The surface this nanobody covers has two parts: a helix whose acidic side chains lie beside small hydrophobic ones, and a stretch near the C-terminus where a helix gives way to a loop. The target is a ribbon-helix-helix domain protein from Leptospira, the antitoxin component of a toxin-antitoxin system.

Here is the target: MNSNLKEIDAVTEQLKSVQLALDYFKEKQLKRESVSEAAVEFVEKASLVLDRAERSEITLSEDQRRKIKNNLLKIRASLVKNQE

And here is the starting nanobody: QVQLQESGGGLVQPGGSLRLSCAASGFSFIHFVMNWVRQAPGEGREWVSSINQDGDSTYYADSVKGRFTIARDNVKNTLYLLMDSLKSDDTAVYYCARGVLMGSPDVDDFDSWGQGTQVTVSS

Backbone model:
């Protein structure tokens, strides 16, 4: 983000970063490659956004919060099944 | 910044017990699988135990099963390893490590590590 540009919504940029990490995980999963690195990246970014919202440092809509929580649960579930 | 700090190691006689702790900060502890890994002198790193995010599922290496107990406190952001019936083969530096996979023997799957705490089992 350039300081000479119009101010960009920081929440929007964080949500894009979370989505990119999710897409990267899905790409690895589709290609049947190791998902460990991609999963860690997604969980780190997604959980940071949720923590900041819980601390009232950012505001998320109920739909945004629900989507992030649901994706965290889906990724967790996919990794547990692979370990059985 | 992810920080993991182990403590509770020391010198103990065979048959003795120790409790290791790992204080976690700089990340959302409740969303990660936590692991103990050990490294004996002159050997590679050996995965020891894993505990899932809620603490209701645990895995152990065969070499420690029945003697070690992994636990976590998600209020205090702390991981524990209770070690009972210690033997000389348990002598190692013990590391706490963060990941997302349960029970992985491949330590390259863990992205963040503590500095380690020395456990020495000697008569």
């Amino acid at each position: 983000m350039n300081s000479n540009l119009k101010e960009i919504d920081a929440v929007t940029e964080q949500l894009k970063s979370v989505q990119l990490a999710l897409d990267y995980f899905k790409e690895k999963q589709l290609k049947r490659e190791s998902v460990s690195e991609a999963a860690v990246e997604f969980v780190e970014k997604a959980s940071l956004v949720l923590d900041r919202a819980e601390r009232s440092e950012i505001t998320l809509s109920e739909d945004q919060r629900r989507k992030i929580k649901n994706n965290l649960l889906k990724i967790r579930a996919s990794l547990v099944k692979n370990q059985e | 910044q992810v920080q993991l700090q182990e403590s509770g190691g020391g010198l103990v006689q065979p048959g003795g017990s120790l409790r290791l702790s790992c204080a976690a900060s700089g990340f959302s502890f409740i969303h990660f699988v936590m692991n103990w890994v050990r490294q004996a002198p002159g050997e590679g790193r050996e995965w020891v135990s894993s505990i899932n995010q809620d603490g209701d599922s645990t895995y152990y290496a065969d070499s420690v099963k029945g003697r070690f107990t992994i636990a976590r406190d998600n209020v205090k952001n702390t991981l524990y390893l209770l070690m009972d019936s210690l033997k000389s083969d348990d002598t190692a530096v013990y590391y706490c490590a963060r990941g997302v996979l349960m029970g992985s023997p491949d330590v390259d799957d863990f992205d963040s590590w503590g500095q380690g705490t020395q456990v020495t089992v000697s008569s």

Residues are numbered sequentially along each chain, not by an antibody scheme. Every structure and every effect on binding described here comes from computation rather than experiment. Each variant is built on the running best and compared with it, beginning with the starting design.

How would R98D and L101W, made together in CDR3, change the interaction with the target? They are predicted to weaken it greatly. The binder's R98 forms a salt bridge with the target's E44, and its L101 rests against the target's L79. The variant has no reliable modelled position. Aspartate could repel E44 and tryptophan could crowd L79, but the pair cannot tell us how to divide the loss.

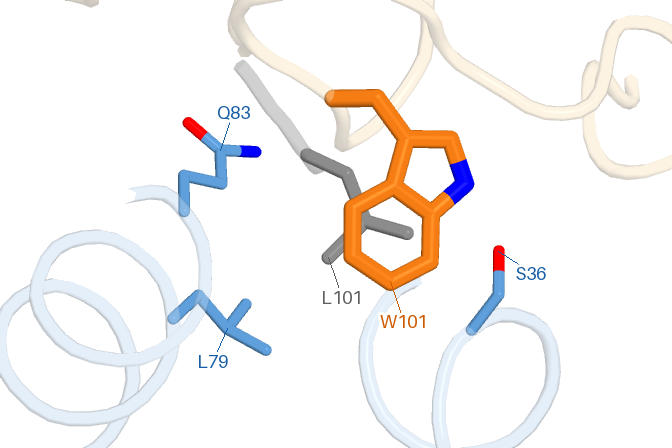
L101W laid onto the earlier design's pose, with the old side chain gray, the new one orange, and target residues S36, L79 and Q83 blue. The close-ups each come from a single predicted structure, whose polar contacts are dashed; the text counts only contacts that most of the models share.

Does S28R, in CDR1, weaken the interaction? Yes, predicted binding falls sharply. The small serine hydrogen-bonds to the target's D51, whereas with arginine the complex cannot be modelled with confidence. A positive charge beside an aspartate sounds attractive, but the site may lack room for so long a side chain.

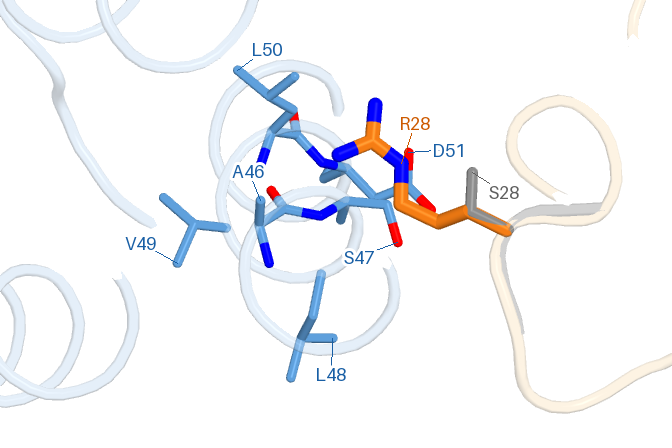
S28R overlaid on the earlier pose, beside target residues A46 through D51.

What's the verdict on D54A, in CDR2? Unfavourable, with much weaker binding expected. The aspartate makes a salt bridge with the target's R76, and the alanine variant yields no trustworthy pose. A methyl group cannot pair with arginine, which plausibly costs the starting design an anchor.

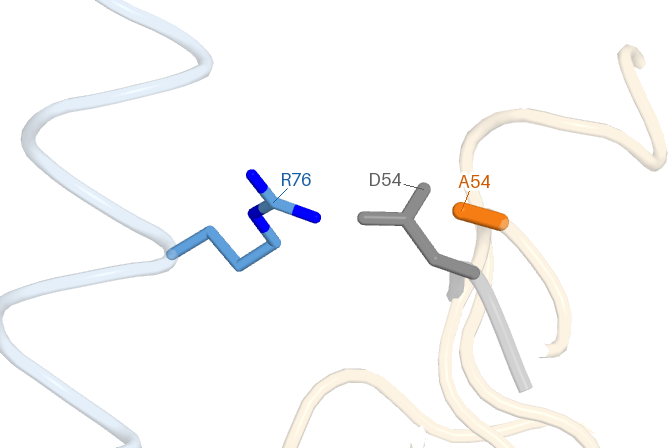
D54A with the target's R76.

In what direction, if any, would L101R move binding? Steeply downward, by prediction. Leucine makes a hydrophobic contact with the target's L79; with arginine, the binder's placement becomes uncertain. Pressing a charge against a nonpolar surface is probably costly, because the charge gives up water and gets little in return.

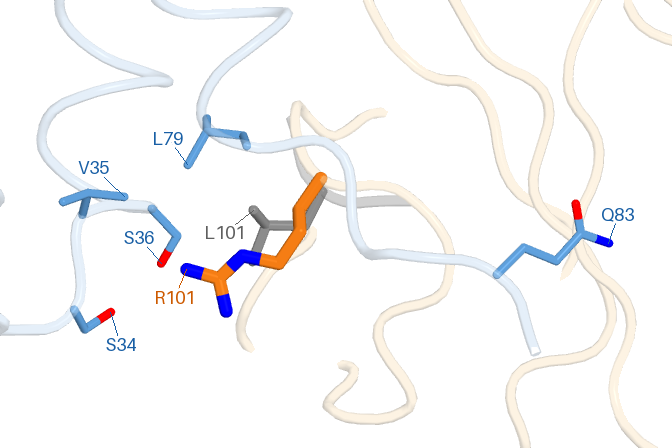
L101R among target residues S34, V35, S36, L79 and Q83.

How would D109T, in CDR3, change the interaction? It is expected to weaken it. The aspartate lies against the target's S36 and hydrogen-bonds to it through the binder's backbone. Threonine has the same backbone groups, yet no dependable pose emerges, so the contacts leave this loss unexplained. The starting design remains the running best.

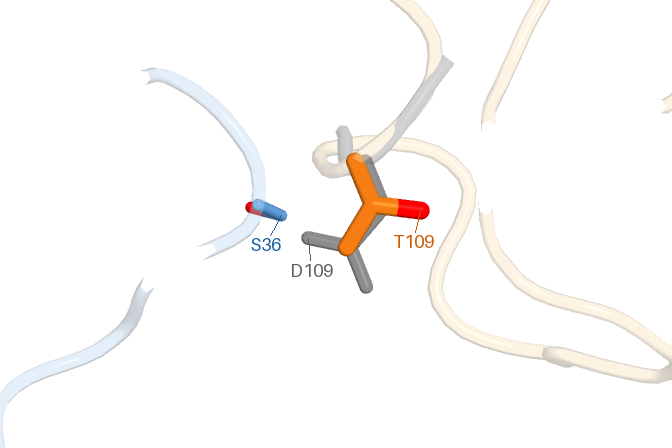
D109T next to the target's S36.

Does I30R, in CDR1, weaken the interaction? No, the modelled interaction tightens. Isoleucine has no consistent partner on the target, while arginine forms salt bridges with the target's D51 and E54. Its length and positive charge seem well suited to acidic residues a helical turn apart. I30R is carried forward in the new running best.

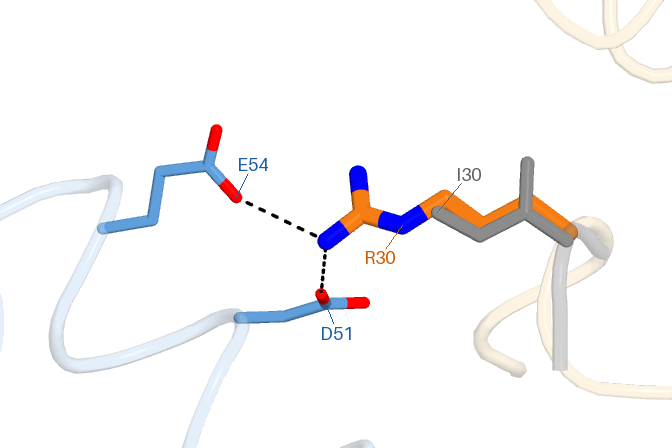
I30R with the target's D51 and E54.

What's the verdict on S28K? Unfavourable: computed binding is far weaker. In the running best, serine sits against the target's S47 and hydrogen-bonds to D51, while lysine leaves the binding arrangement unresolved. Both long, positive side chains fare badly here, which suggests that a close fit matters more than a complementary charge at this position.

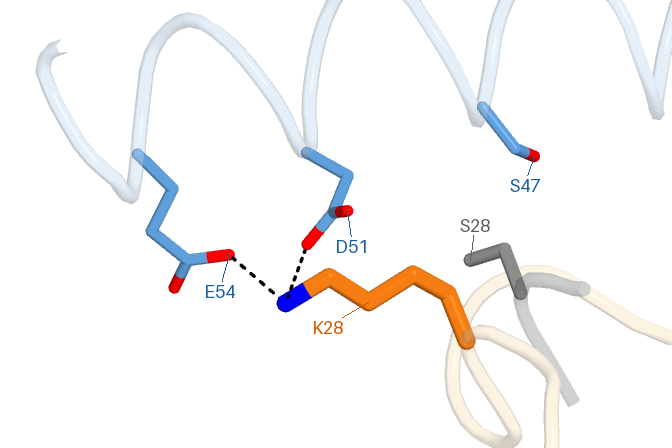
S28K near target residues S47, D51 and E54.

In what direction, if any, would L101I move binding? Upward, according to the prediction. Leucine touches the target's L79 and Q83; isoleucine keeps L79 and trades Q83 for S36 and K81. Nearby, the binder's M102 exchanges its backbone hydrogen bond to the target's Q83 for one to the backbone of L79. The binder's Y59 and V100 also gain contact with the target's V80 and V43, respectively. Moving the branch point while keeping the hydrophobic bulk apparently seats CDR3 better. L101I joins I30R in the running best.

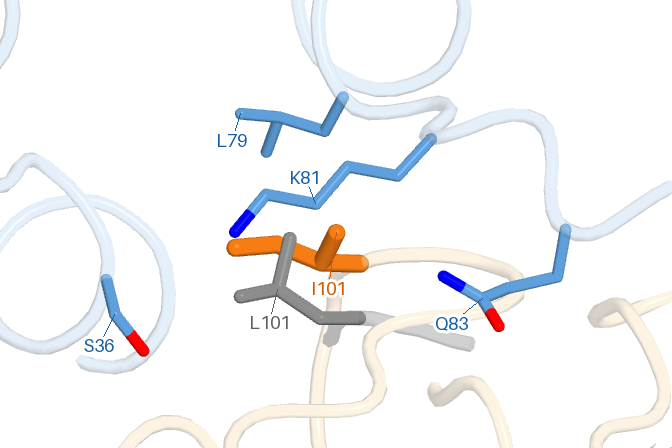
L101I among the target's S36, L79, K81 and Q83.

How would F32V, in CDR1, change the interaction? It would weaken the predicted interaction considerably. The phenylalanine ring lies across the target's V43 and E44, and with valine the binder cannot be placed reliably. Valine is hydrophobic too, but probably too short to cover this part of the helix.

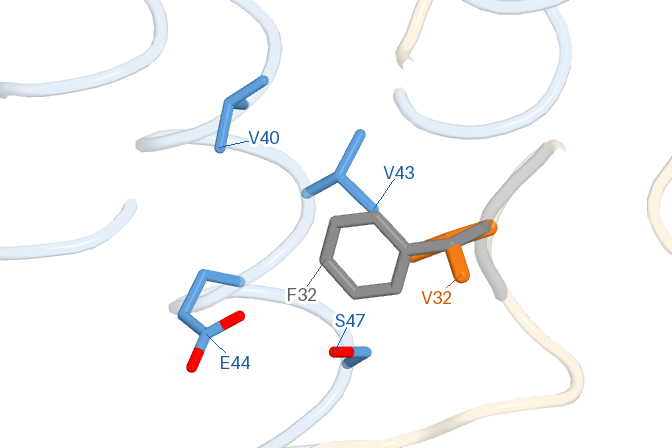
F32V superimposed on the earlier pose, with target residues V40, V43, E44 and S47.

Do P105H and D111M, together in CDR3, weaken the interaction? No, it is predicted to tighten. Proline only grazes the target's Q83, and histidine makes no lasting contact. At binder position 111, aspartate touches the target's V40, while methionine reaches both V40 and E37.

Elsewhere, the binder's Y59 leaves the target's V80 and hydrogen-bonds to the backbone of K81, and the backbone of framework residue Y60 bonds to the target's Q83. The binder's D109 now bonds to the target's S36 through its side chain instead of its backbone. A nonpolar methionine ought to suit valine better than a carboxylate does, but removing proline may also reshape the loop, so neither mutation can take the credit alone. Both enter the running best.

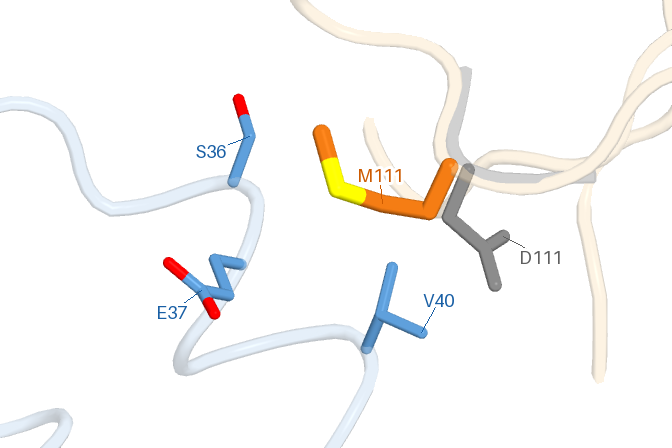
D111M beside target residues S36, E37 and V40.

What's the verdict on V100I with S104T, both in CDR3? Unfavourable, with a large predicted loss of binding. The valine nestles among the target's A39, V40, V43 and L79, while the serine merely brushes K81. The variant gives no convincing pose. An extra carbon may overfill that hydrophobic patch, although the threonine could also contribute.

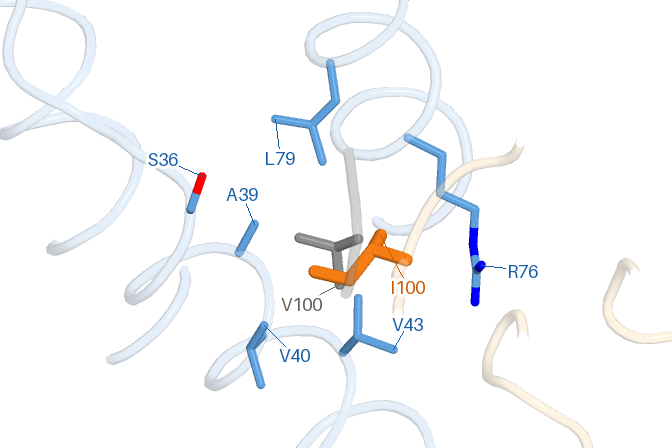
V100I with target residues including A39, V40, V43 and L79.

In what direction, if any, would Y59H with V100L move binding? The prediction moves far downward. Tyrosine, in CDR2, hydrogen-bonds to the target's K81 backbone and leans on Q83, while valine occupies the same hydrophobic patch as before. With both replaced, the geometry of the complex is uncertain. Histidine may fall short of K81, or leucine may be too large; these effects cannot be separated here.

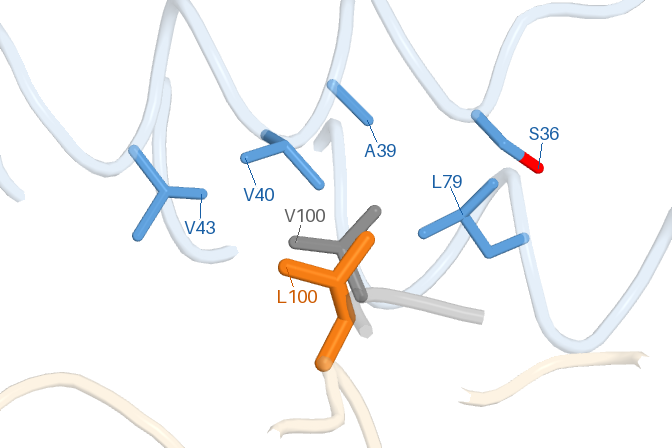
V100L amid the target's S36, A39, V40, V43 and L79.

How would F32K change the interaction? It is expected to weaken it severely. The ring that covers the target's V43 and E44 is gone, and no well-defined pose results. Lysine could in principle pair with E44, but its poor showing, together with valine's, suggests that this site needs a broad, flat surface.

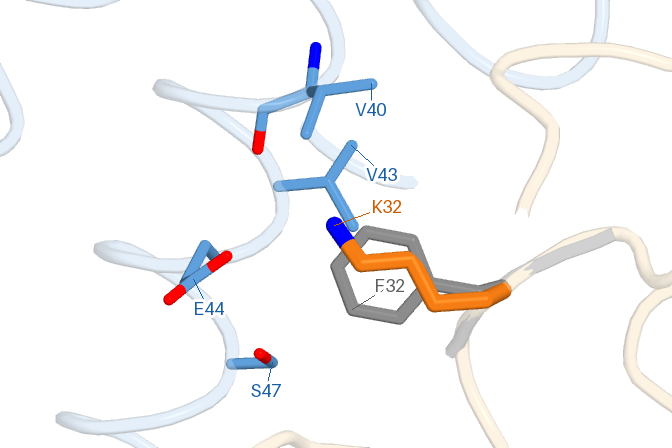
F32K laid onto the earlier pose, with the target's V40, V43, E44 and S47.

Does M102I, in CDR3, weaken the interaction? Yes, modelled binding is weaker. Both residues make backbone-to-backbone hydrogen bonds with the target's L79 and K81, and both touch V80. The differences lie farther off: the binder's Y59 and Y60 lose their hydrogen bonds to the target's K81 and Q83, while its D109 gains a salt bridge with K81. Branched isoleucine may shift the target's loop in a way that flexible methionine does not.

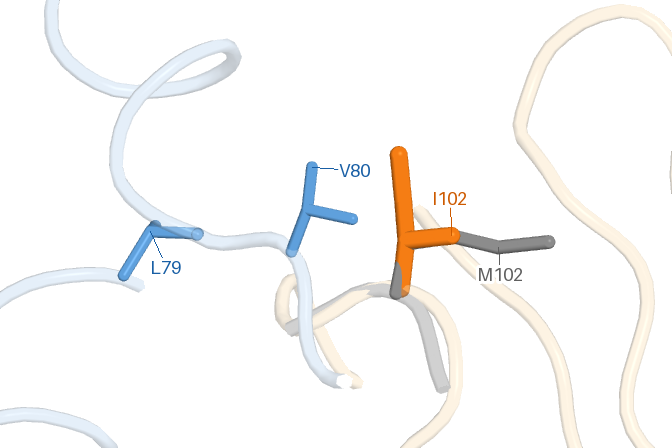
M102I alongside target residues L79 and V80.

What's the verdict on Q53W, in CDR2? Unfavourable, with far weaker binding predicted. Glutamine and tryptophan both lie against the target's R76. The variant adds a hydrogen bond from the binder's H31 backbone to R76 and a salt bridge from its D109 to K81, but again loses the hydrogen bonds of the binder's Y59 and Y60. Tryptophan often stacks well on arginine, yet here its bulk may disturb the neighbouring loop.

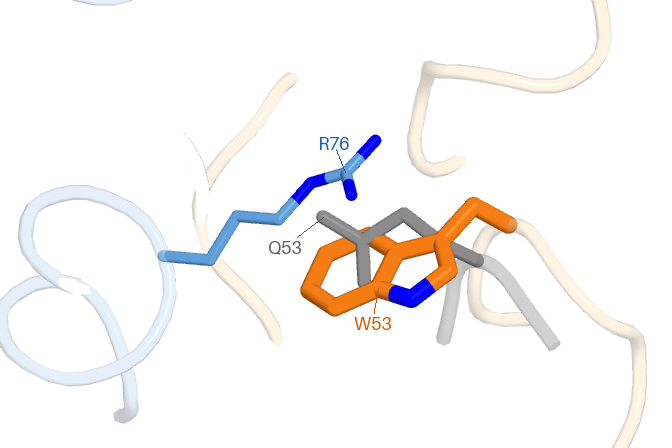
Q53W beside the target's R76.

In what direction, if any, would R98K move binding? Sharply downward, as computed. Lysine keeps the salt bridge with the target's E44, and the binder's D109 simply returns to bonding the target's S36 through its backbone. These contacts do not explain so large a drop. Perhaps arginine's flat, forked tip offers a reach and geometry that charge alone cannot replace.

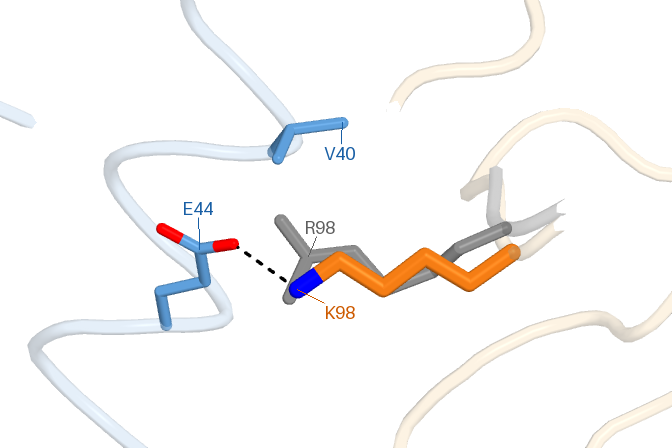
R98K with target residues V40 and E44.

How would I101V change the interaction? It is predicted to weaken it substantially. Isoleucine spans the target's S36, L79 and K81; valine keeps only L79 of these and picks up R76. The binder's Q53 loses its contact with R76, and its Y59 lets go of K81 and Q83. New hydrogen bonds from the binder's H31 to D51 and R76, and a salt bridge from its D109 to K81, do not compensate. Leucine has isoleucine's size and valine its branching, so the position seems to favour having both.

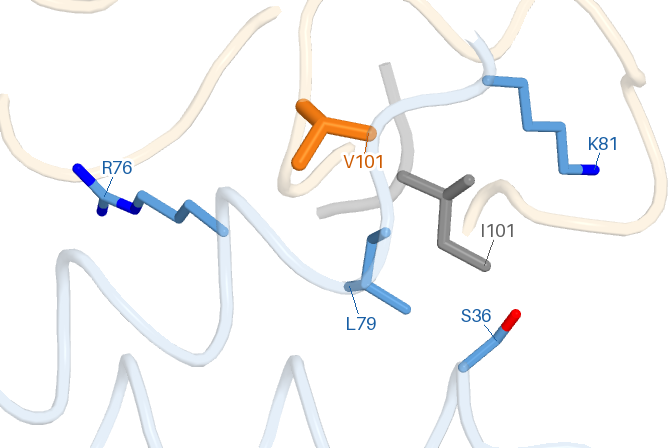
I101V among target residues S36, R76, L79 and K81.

Do R30W and S104R together weaken the interaction? Yes, expected binding drops a long way. Arginine at binder position 30 forms salt bridges with the target's D51 and E54, whereas tryptophan hardly reaches D51. At position 104, serine's light touch on the target's K81 becomes an arginine pressed against it, positive beside positive. The binder's Y60 also loses its bond to Q83, and its M102 loses contact with V80. Lost attraction and added repulsion may both matter, and the running best stays unchanged.

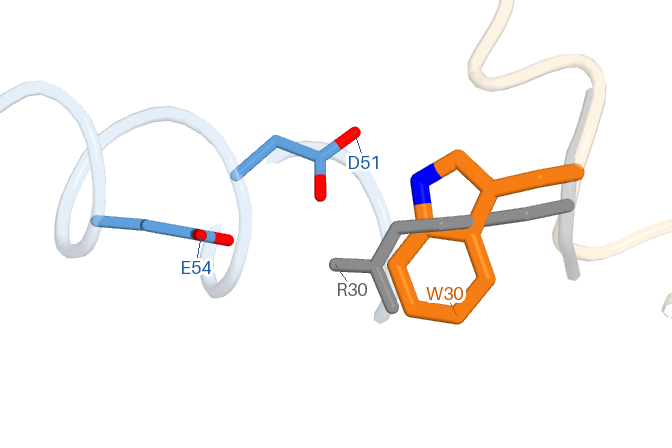
R30W near the target's D51 and E54.

The best design overall carries I30R, L101I, P105H and D111M. Its interface is modelled with confidence, and its predicted binding is far better than the starting design's.

Its sequence is: QVQLQESGGGLVQPGGSLRLSCAASGFSFRHFVMNWVRQAPGEGREWVSSINQDGDSTYYADSVKGRFTIARDNVKNTLYLLMDSLKSDDTAVYYCARGVIMGSHDVDDFMSWGQGTQVTVSS

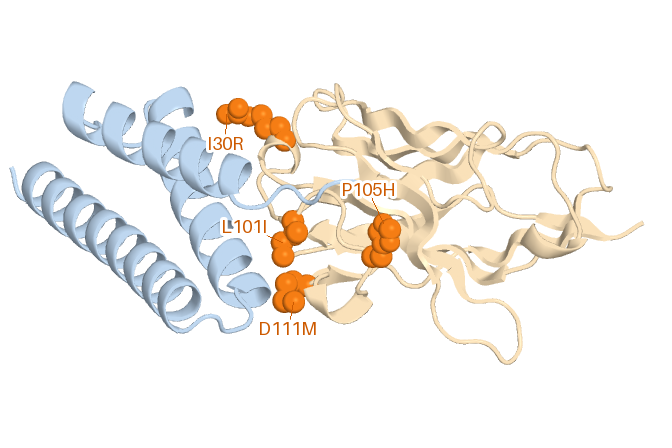
The whole final complex, with the target pale blue, the binder pale orange, and the side chains that differ from the start as orange spheres.

So what does this target want from a binder? The predictions favour a closely fitted hydrophobic centre: V100 among the target's A39, V40, V43 and L79, I101 across S36, L79 and K81, and the F32 ring over V43 and E44. Methionine at binder position 111 extends the coverage to the target's E37, though its benefit is seen only together with H105. Along the acidic helix, they favour arginine at binder position 98 for the target's E44, arginine at 30 for D51 and E54, and a small serine at 28 for D51. The target's C-terminal loop is held by hydrogen bonds from the binder's Y59, Y60 and M102. Binder residues Q53 and D109 are worth keeping, as is D54, which matters in the starting design even though its salt bridge is absent from the final model.

The predictions argue against long, positive side chains at binder position 28, arginine at 101, a bulky ring at 53 and, less certainly, anything larger than valine at 100 or a positive charge at 104. Even conservative swaps such as R98K, I101V and M102I cost predicted binding, so on this surface a side chain's shape appears to matter as much as its chemical class.